Variants of a nanobody against RutC

The target is aminoacrylate peracid reductase RutC: MSVTRIDPEHRMSEAVIHNDTVYYTSVPENLDEDAEAQTANALAVIDKLLTRVGSDKSRILDATIFLVDKADFAAMNRAWDAWVSPGNAPVRCTVQASLMNPKYRVEIKIIAALNPA

The starting nanobody, numbered sequentially along its chain, is: QVQLQESGGGLVQAGGSLRLSCTTSGFTFSDSHMSWFRQAPGEEREFVGEIFIYIDRTRYADSVKGRFTISRDNAKNTFYLQMNSLKTEDTAVYYCARLRFGAYSSDRSGYDPWGQGTQVTVSS

Backbone model:
């Protein structure tokens, strides 16, 4: 079973595919925006990666959301609820955590299945 | 403007070969999910194959596996369908299409744009 590493660098890969499963971590690009806007952006970044590898958000199995400020939980969920595939919500865990870029209000790690052959 | 244009269709005898091209403009080709579809008279458009250009991966419908090959030329913003061992049931109008980011590949409304189509006719 081969491991495919997308855009590998010395410290990390952009994404990894193994056994028709993609592993990916998304961070927002709109670093001056609030948690709702950053969440929406990180989810759009996920959409782009998934389309590139032959998947989509209905195929996400697991999502871990790292949220800097627990007061942003409702704001994060507004973006999530507007985006999530109806009937296809992943297992989800939201954790309060300091993130290594002080402008990140959110970071989202996913595991998704690729579309069937 | 986002544009797709197919070329290379024509008449060919069964067992023969043909190469289709889809030339693209107006978007980042190297990041794209591109597909070939076909439509025979009186039928709906049928998936033929796809390429995930970013990761250089292809997939094919069962009916064409081993006979058809998709390739690309990023410098020309063009991807190709090499069709070998053609059968009369391969007769159709062939279309290229781009899947929009975040769209579902199972949902035809997620493809935008579509090319105009190129006719492939396989005679017995």
């Amino acid at each position: 079973m081969s491991v495919t590493r997308i855009d590998p660098e010395h410290r990390m890969s952009e994404a990894v595919i193994h056994n028709d499963t993609v592993y990916y971590t998304s961070v927002p690009e709109n670093l001056d925006e609030d948690a709702e806007a950053q969440t929406a952006n990180a989810l759009a970044v996920i959409d782009k990666l998934l389309t590139r590898v032959g998947s989509d958000k209905s195929r996400i199995l697991d999502a871990t959301i790292f949220l800097v400020d627990k007061a942003d939980f409702a704001a994060m969920n507004r973006a999530w609820d507007a985006w999530v595939s109806p009937g296809n919500a992943p297992v989800r865990c939201t954790v309060q955590a300091s993130l290594m870029n002080p402008k990140y209000r959110v970071e989202i790690k996913i595991i998704a299945a690729l579309n069937p052959a | 403007q986002v544009q797709l244009q197919e070329s290379g269709g024509g008449l060919v005898q069964a067992g023969g070969s043909l190469r289709l091209s889809c030339t693209t403009s107006g978007f980042t080709f190297s990041d794209s999910h591109m597909s070939w579809f076909r439509q025979a008279p009186g039928e709906e458009r049928e998936f033929v194959g796809e390429i995930f250009i970013y990761i250089d991966r292809t997939r094919y419908a069962d009916s064409v596996k081993g006979r058809f090959t998709i390739s690309r030329d990023n410098a020309k913003n063009t991807f190709y369908l090499q069709m070998n061992s053609l059968k009369t049931e391969d007769t159709a109008v062939y279309y290229c299409a781009r899947l929009r980011f975040g769209a579902y590949s199972s949902d035809r409304s997620g493809y935008d744009p579509w090319g105009q189509g190129t006719q492939v006719t396989v005679s017995s």

Every structure and every effect on binding described here is predicted by computer rather than measured.

Q: The starting nanobody cannot be placed reliably on the target, so the contacts of S105, in its CDR3 loop, are unknown. What does S105N do?

A: It ranks lower than the start, which remains the best design so far. Asparagine trades a small hydroxyl for a larger amide, but this variant's placement is also uncertain, so no contact explains the drop.

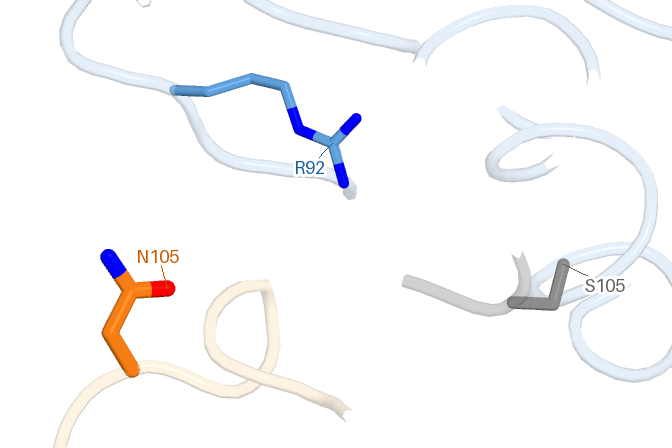
S105N, with the old binder laid onto the new pose, shows the old side chain in gray, the new one in orange and target R92 in blue. The close-ups each come from a single predicted structure, whose polar contacts are dashed; a bond that most other predictions lack is treated as absent in the text.

Q: Binder F101, also in CDR3, likewise has no known partners. How does F101H compare with the start?

A: Predicted affinity is lower. The binding position stays unresolved, so it is only a guess that a smaller, more polar ring suits this spot less well.

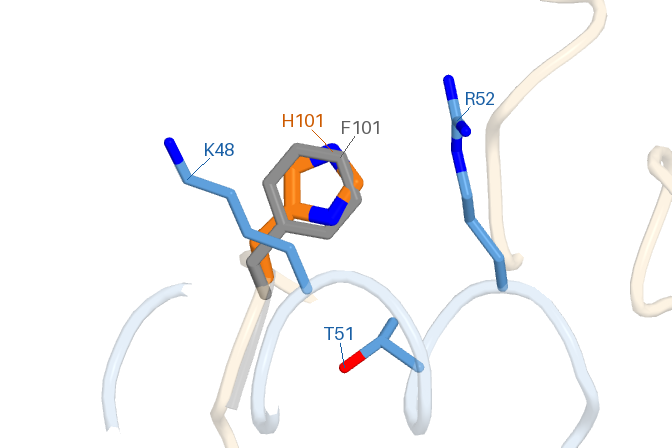
F101H is shown with target K48, T51 and R52.

Q: In the binder's CDR2, Y54 has no contacts that can be assigned. What happens with Y54H?

A: This variant comes out behind the start in the prediction. Histidine has a shorter reach than tyrosine, but without a dependable structure the cause remains open.

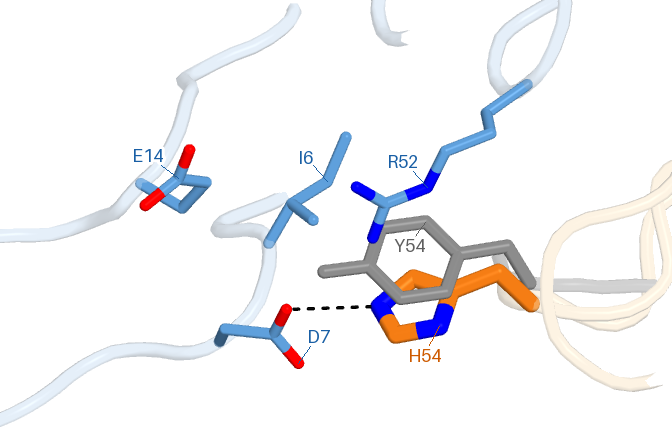
Y54H appears beside target I6, D7, E14 and R52.

Q: G102K puts a long, positive side chain on a CDR3 glycine whose partners are unknown. Where does it rank?

A: It ranks lower than the start, and its placement is unclear. Glycine allows backbone shapes that other residues resist, and the loop may need that freedom.

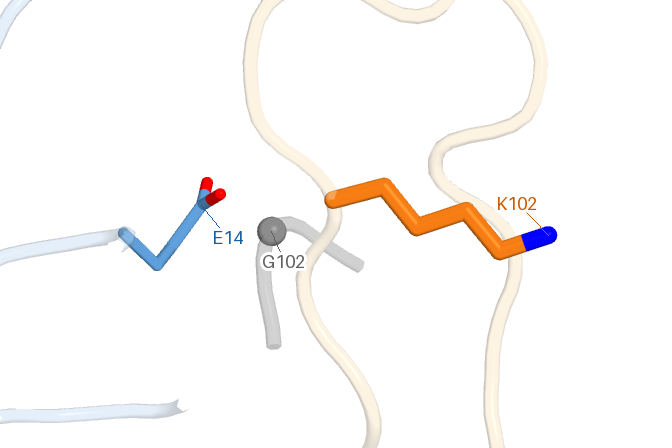
G102K is shown near target E14, with the old binder laid onto the new pose.

Q: F101Y adds a hydroxyl to the ring of binder F101, whose contacts are unassigned. How does it fare?

A: It ranks higher and becomes the best design so far, so Y101 is carried forward. The nanobody now takes a definite position in the model, with Y101 against K48 and T51 on a target helix. Tyrosine plausibly suits this partly polar surface because its ring can cover the carbon portions of those side chains while its hydroxyl tolerates water.

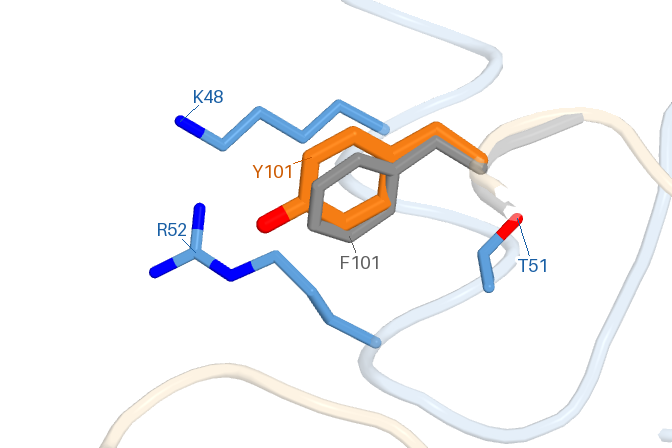
F101Y is drawn with target K48, T51 and R52.

Q: In this design, binder Y54 touches target I6, D7 and R52 and hydrogen-bonds to D7 and R52, while Y104 in CDR3 rests against target D56 and K57. What follows from Y54F+Y104R?

A: Predicted affinity is far lower, and the model no longer settles on a binding position. Removing the hydroxyl at 54 or adding a charge at 104 could be responsible, and this pair alone cannot separate them.

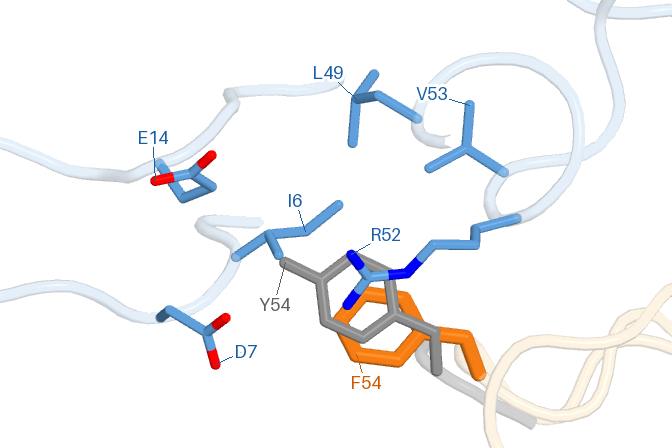
The Y54F mutation is shown among target I6, D7, E14, L49, R52 and V53.

Q: I55, in the binder's CDR2, lies against target I6 and V53. What is the effect of I55G?

A: The variant ranks far lower than the F101Y design and cannot be placed with confidence. Glycine leaves no side chain to cover those hydrophobic target residues, and it may also loosen the loop.

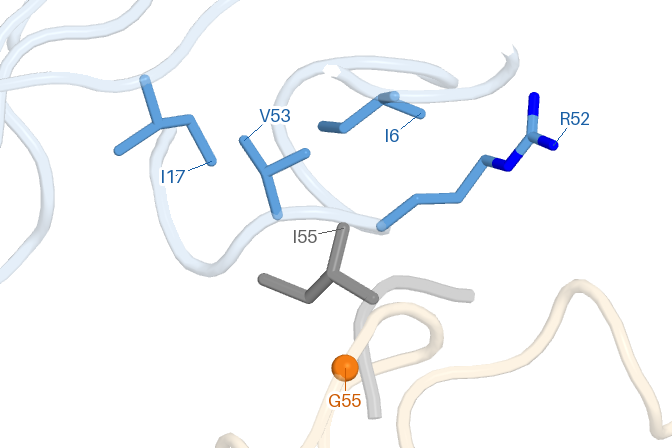
I55G, laid onto the earlier design's pose, is shown with target I6, I17, R52 and V53.

Q: Binder Y101 contacts target K48 and T51, and the backbone of its neighbor G102 hydrogen-bonds to T51. How does Y101Q+G102T do?

A: It comes out far behind in the prediction, with no trustworthy contacts to inspect. Glutamine lacks the flat ring, and threonine may bend the backbone away from its hydrogen bond, but neither mutation can be blamed individually.

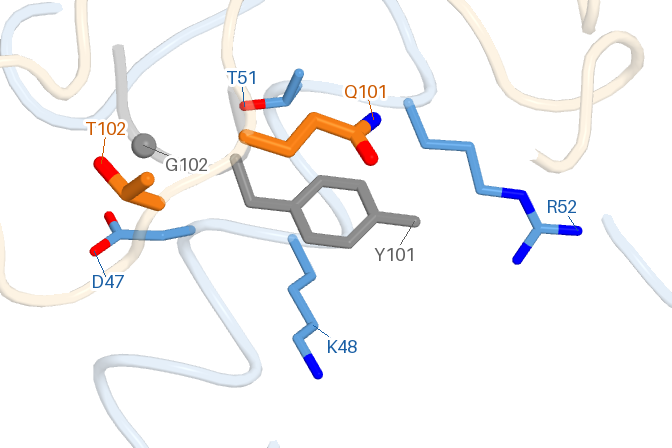
Y101Q+G102T appears with target D47, K48, T51 and R52.

Q: What about Y104R alone, replacing the binder tyrosine that rests on target D56 and K57?

A: Predicted affinity is far lower, so this mutation is costly even without Y54F. The complex becomes uncertain. Although arginine might pair with D56, it gives up the aromatic ring and could be repelled by K57.

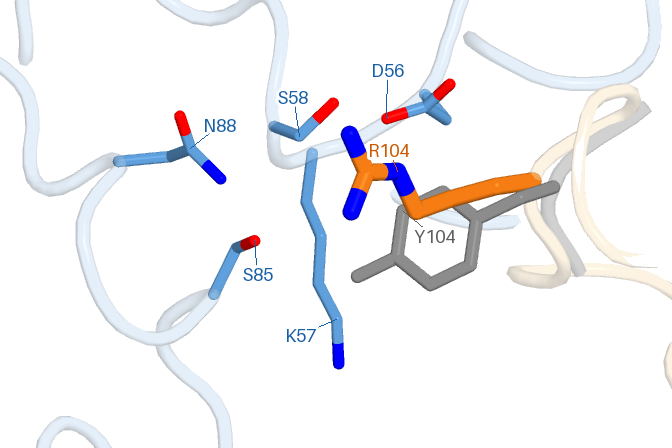
Y104R is shown with target D56, K57, S58, S85 and N88.

Q: I55M exchanges the binder's branched side chain at target I6 and V53 for a longer, unbranched one. Which way does the ranking move?

A: The variant ranks far lower, and its position on the target is unresolved. Taken with I55G, this suggests that the site needs isoleucine's compact shape as well as its hydrophobic character.

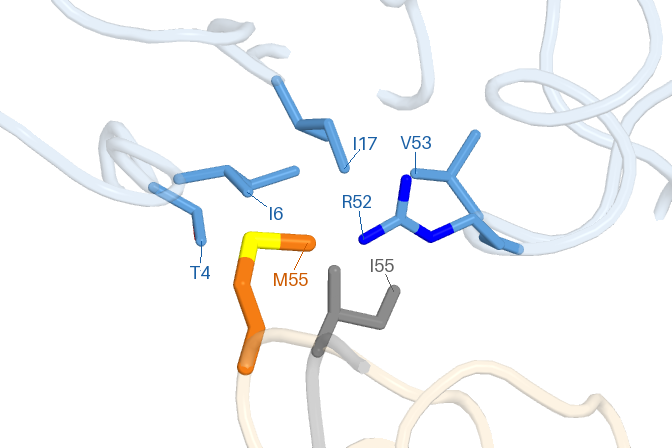
I55M, laid onto the earlier design's pose, is drawn with target T4, I6, I17, R52 and V53.

Q: Y104H offers a different ring where binder Y104 meets target D56 and K57. How does it compare?

A: It falls far behind the F101Y design in the prediction, without a reliable placement. Since neither histidine nor arginine substitutes, tyrosine's broad, uncharged ring may be what fits between these charged target residues.

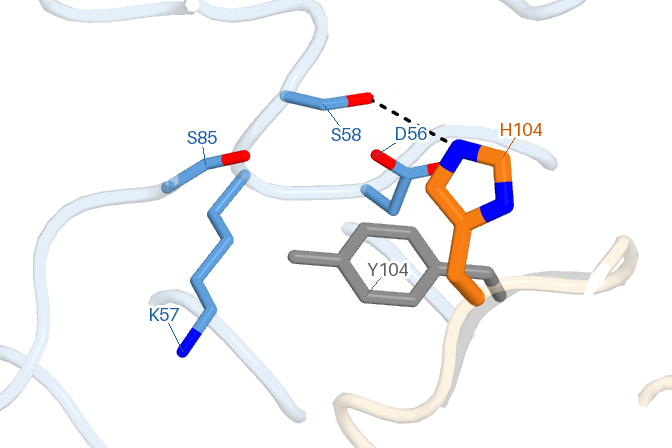
Y104H appears beside target D56, K57, S58 and S85.

Q: Binder Y54 lies against target I6 and hydrogen-bonds to D7 and R52. What does Y54F do by itself?

A: Predicted affinity is far lower, and the binding position is no longer clear. Only the hydroxyl has gone, so its hydrogen bonds probably help seat a large ring here, at least with the rest of CDR2 as it stands.

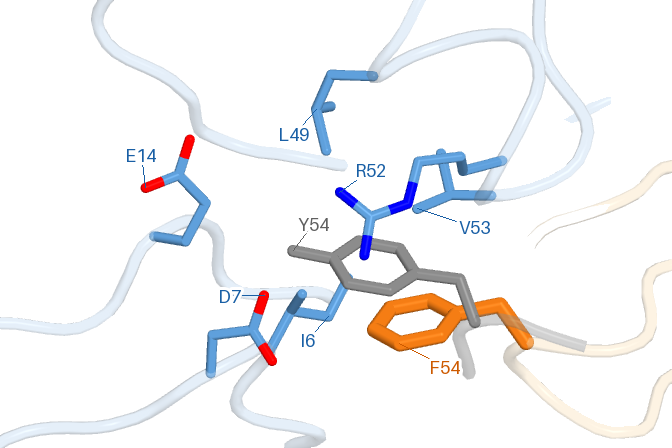
Y54F is drawn with target I6, D7, E14, L49, R52 and V53.

Q: Y54R brings a positive charge to the same binder position, next to target I6, D7 and R52. What is the result?

A: The variant ranks far lower. A salt bridge to D7 is conceivable, but no dependable structure supports one. A charge may be unwelcome beside hydrophobic I6, particularly one that matches the charge of R52.

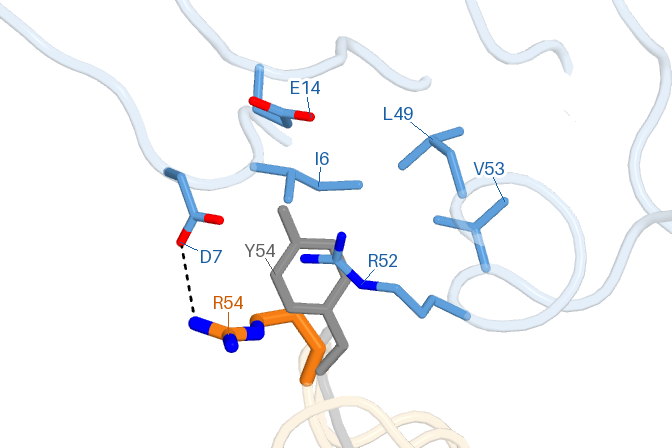
Y54R is shown among target I6, D7, E14, L49, R52 and V53.

Q: With Y101 in the binder, and Y54 contacting target I6, D7 and R52, how does Y54H fare?

A: It ranks lower than the best design so far, though by less than Y54F or Y54R. Histidine might preserve some of tyrosine's mix of ring surface and polarity, but the modelled complex is too uncertain to show this.

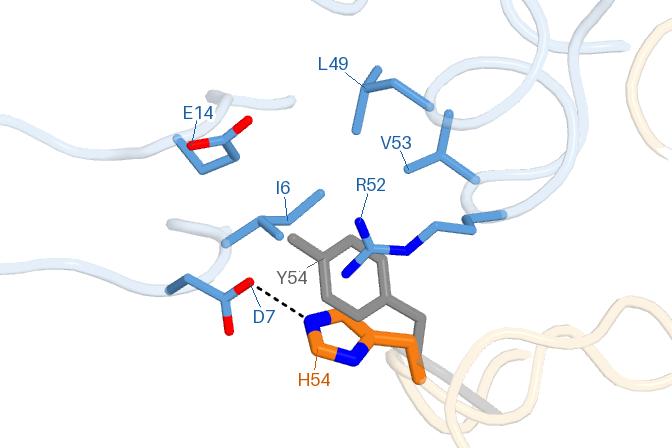
Y54H is drawn beside target I6, D7, E14, L49, R52 and V53.

Q: The binder's F52, in CDR2, sits against target V53 and G54. What happens with F52G?

A: It comes out far behind in the prediction and loses its defined placement. Removing the side chain probably uncovers this target patch and makes CDR2 more flexible.

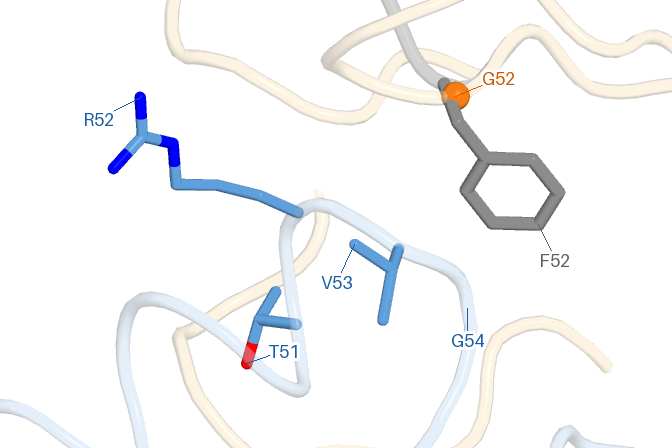
F52G, laid onto the earlier design's pose, appears with target T51, R52, V53 and G54.

Q: Y54D puts a negative charge where the binder's tyrosine meets target I6, D7 and R52. Where does it rank?

A: It ranks far lower, with no clear binding position. Aspartate could attract R52, but it may repel D7 and offers little to I6. Both charges fare poorly here, which points to a need for nonpolar surface.

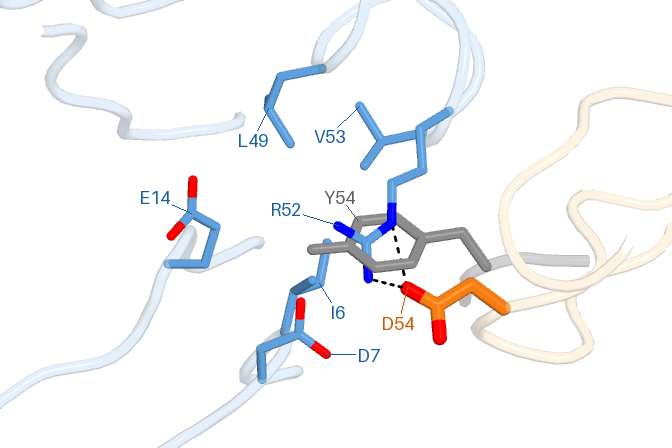
Y54D is shown with target I6, D7, E14, L49, R52 and V53.

Q: Binder F52 touches target V53 and G54, while binder Y54 touches target I6 and hydrogen-bonds to D7 and R52. What does F52I+Y54F do?

A: Predicted affinity is higher, and both mutations join Y101 in the best design so far. Binder I52 still covers target V53 and G54. Binder F54 keeps touching target I6 and R52, but loses the hydrogen bonds and the D7 contact. Elsewhere, binder D31 loses its salt bridge to target K48, and binder I55 no longer touches target I6.

Because Y54F alone ranks far lower, F52I makes the difference when F54 is present, although its effect beside Y54 is untested. The contacts alone do not explain the gain. Perhaps the smaller isoleucine lets CDR2 settle into a fit that no longer depends on the hydroxyl.

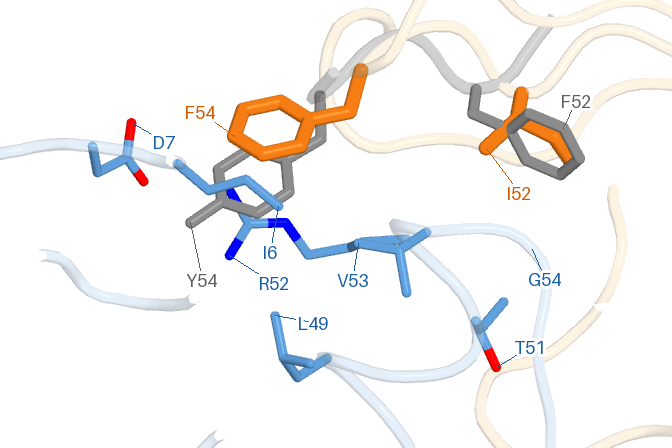
F52I+Y54F is drawn with target I6, D7, L49, T51, R52, V53 and G54.

Q: Binder F54 now rests against target I6 and R52. How does F54L compare?

A: It comes out far ahead in the prediction and is kept. L54 touches the same target residues, and neighboring binder I55 gains a contact with target I17. Leucine is hydrophobic but smaller than phenylalanine, which may let the loop fit more closely against the target's strands.

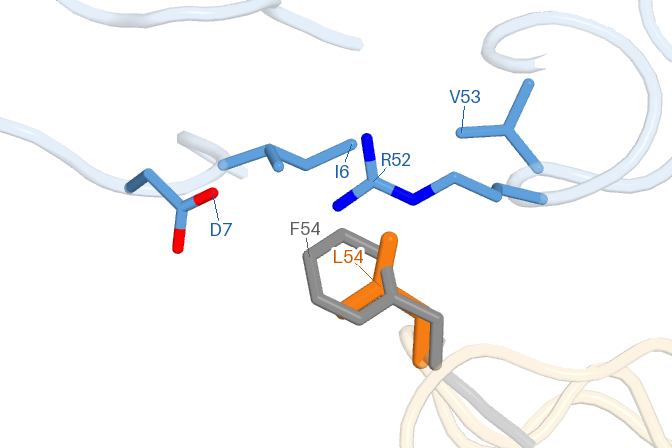
F54L appears with target I6, D7, R52 and V53.

The best design overall carries F52I+Y54L+F101Y. It ranks far higher than the start, and its interface is predicted with moderate confidence.

Its sequence is: QVQLQESGGGLVQAGGSLRLSCTTSGFTFSDSHMSWFRQAPGEEREFVGEIIILIDRTRYADSVKGRFTISRDNAKNTFYLQMNSLKTEDTAVYYCARLRYGAYSSDRSGYDPWGQGTQVTVSS

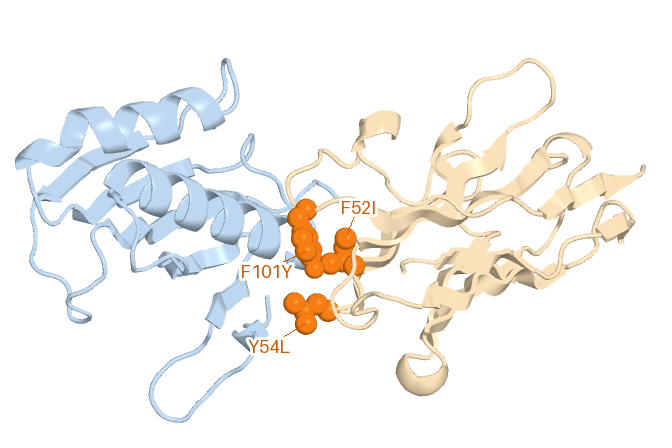
The whole final complex is shown with the target in pale blue, the binder in pale orange and the side chains that differ from the start as orange spheres.

Against this target, the predictions favor compact, branched hydrophobic side chains in CDR2. Binder I52 covers target V53 and G54, binder L54 meets target I6 and R52, and binder I55 meets target I17 and V53. Binder positions 52 and 54 are best chosen together: tyrosine is the best residue tried at 54 beside F52, whereas leucine is the better of those tried beside I52.

In CDR3, the predictions favor tyrosine at 101 against target K48 and T51, glycine at 102 with its backbone hydrogen bond to T51, and tyrosine at 104 against target D56. The modelled interface also includes salt bridges from binder D31 to target R52 and from binder R57 to target D20, with binder L99 touching target T51 and binder R59 touching target A117. No variant tests how much those residues contribute.

The changes to avoid in the binder, judging from the settings tried, are glycine at 52 or 55, methionine at 55, a charged residue at 54, histidine at 54, 101 or 104, and arginine at 104. G102K, S105N and Y101Q+G102T also rank lower. What the predictions favor is a close hydrophobic fit around target I6, I17 and V53, with tyrosine rings over the more polar surface beside it.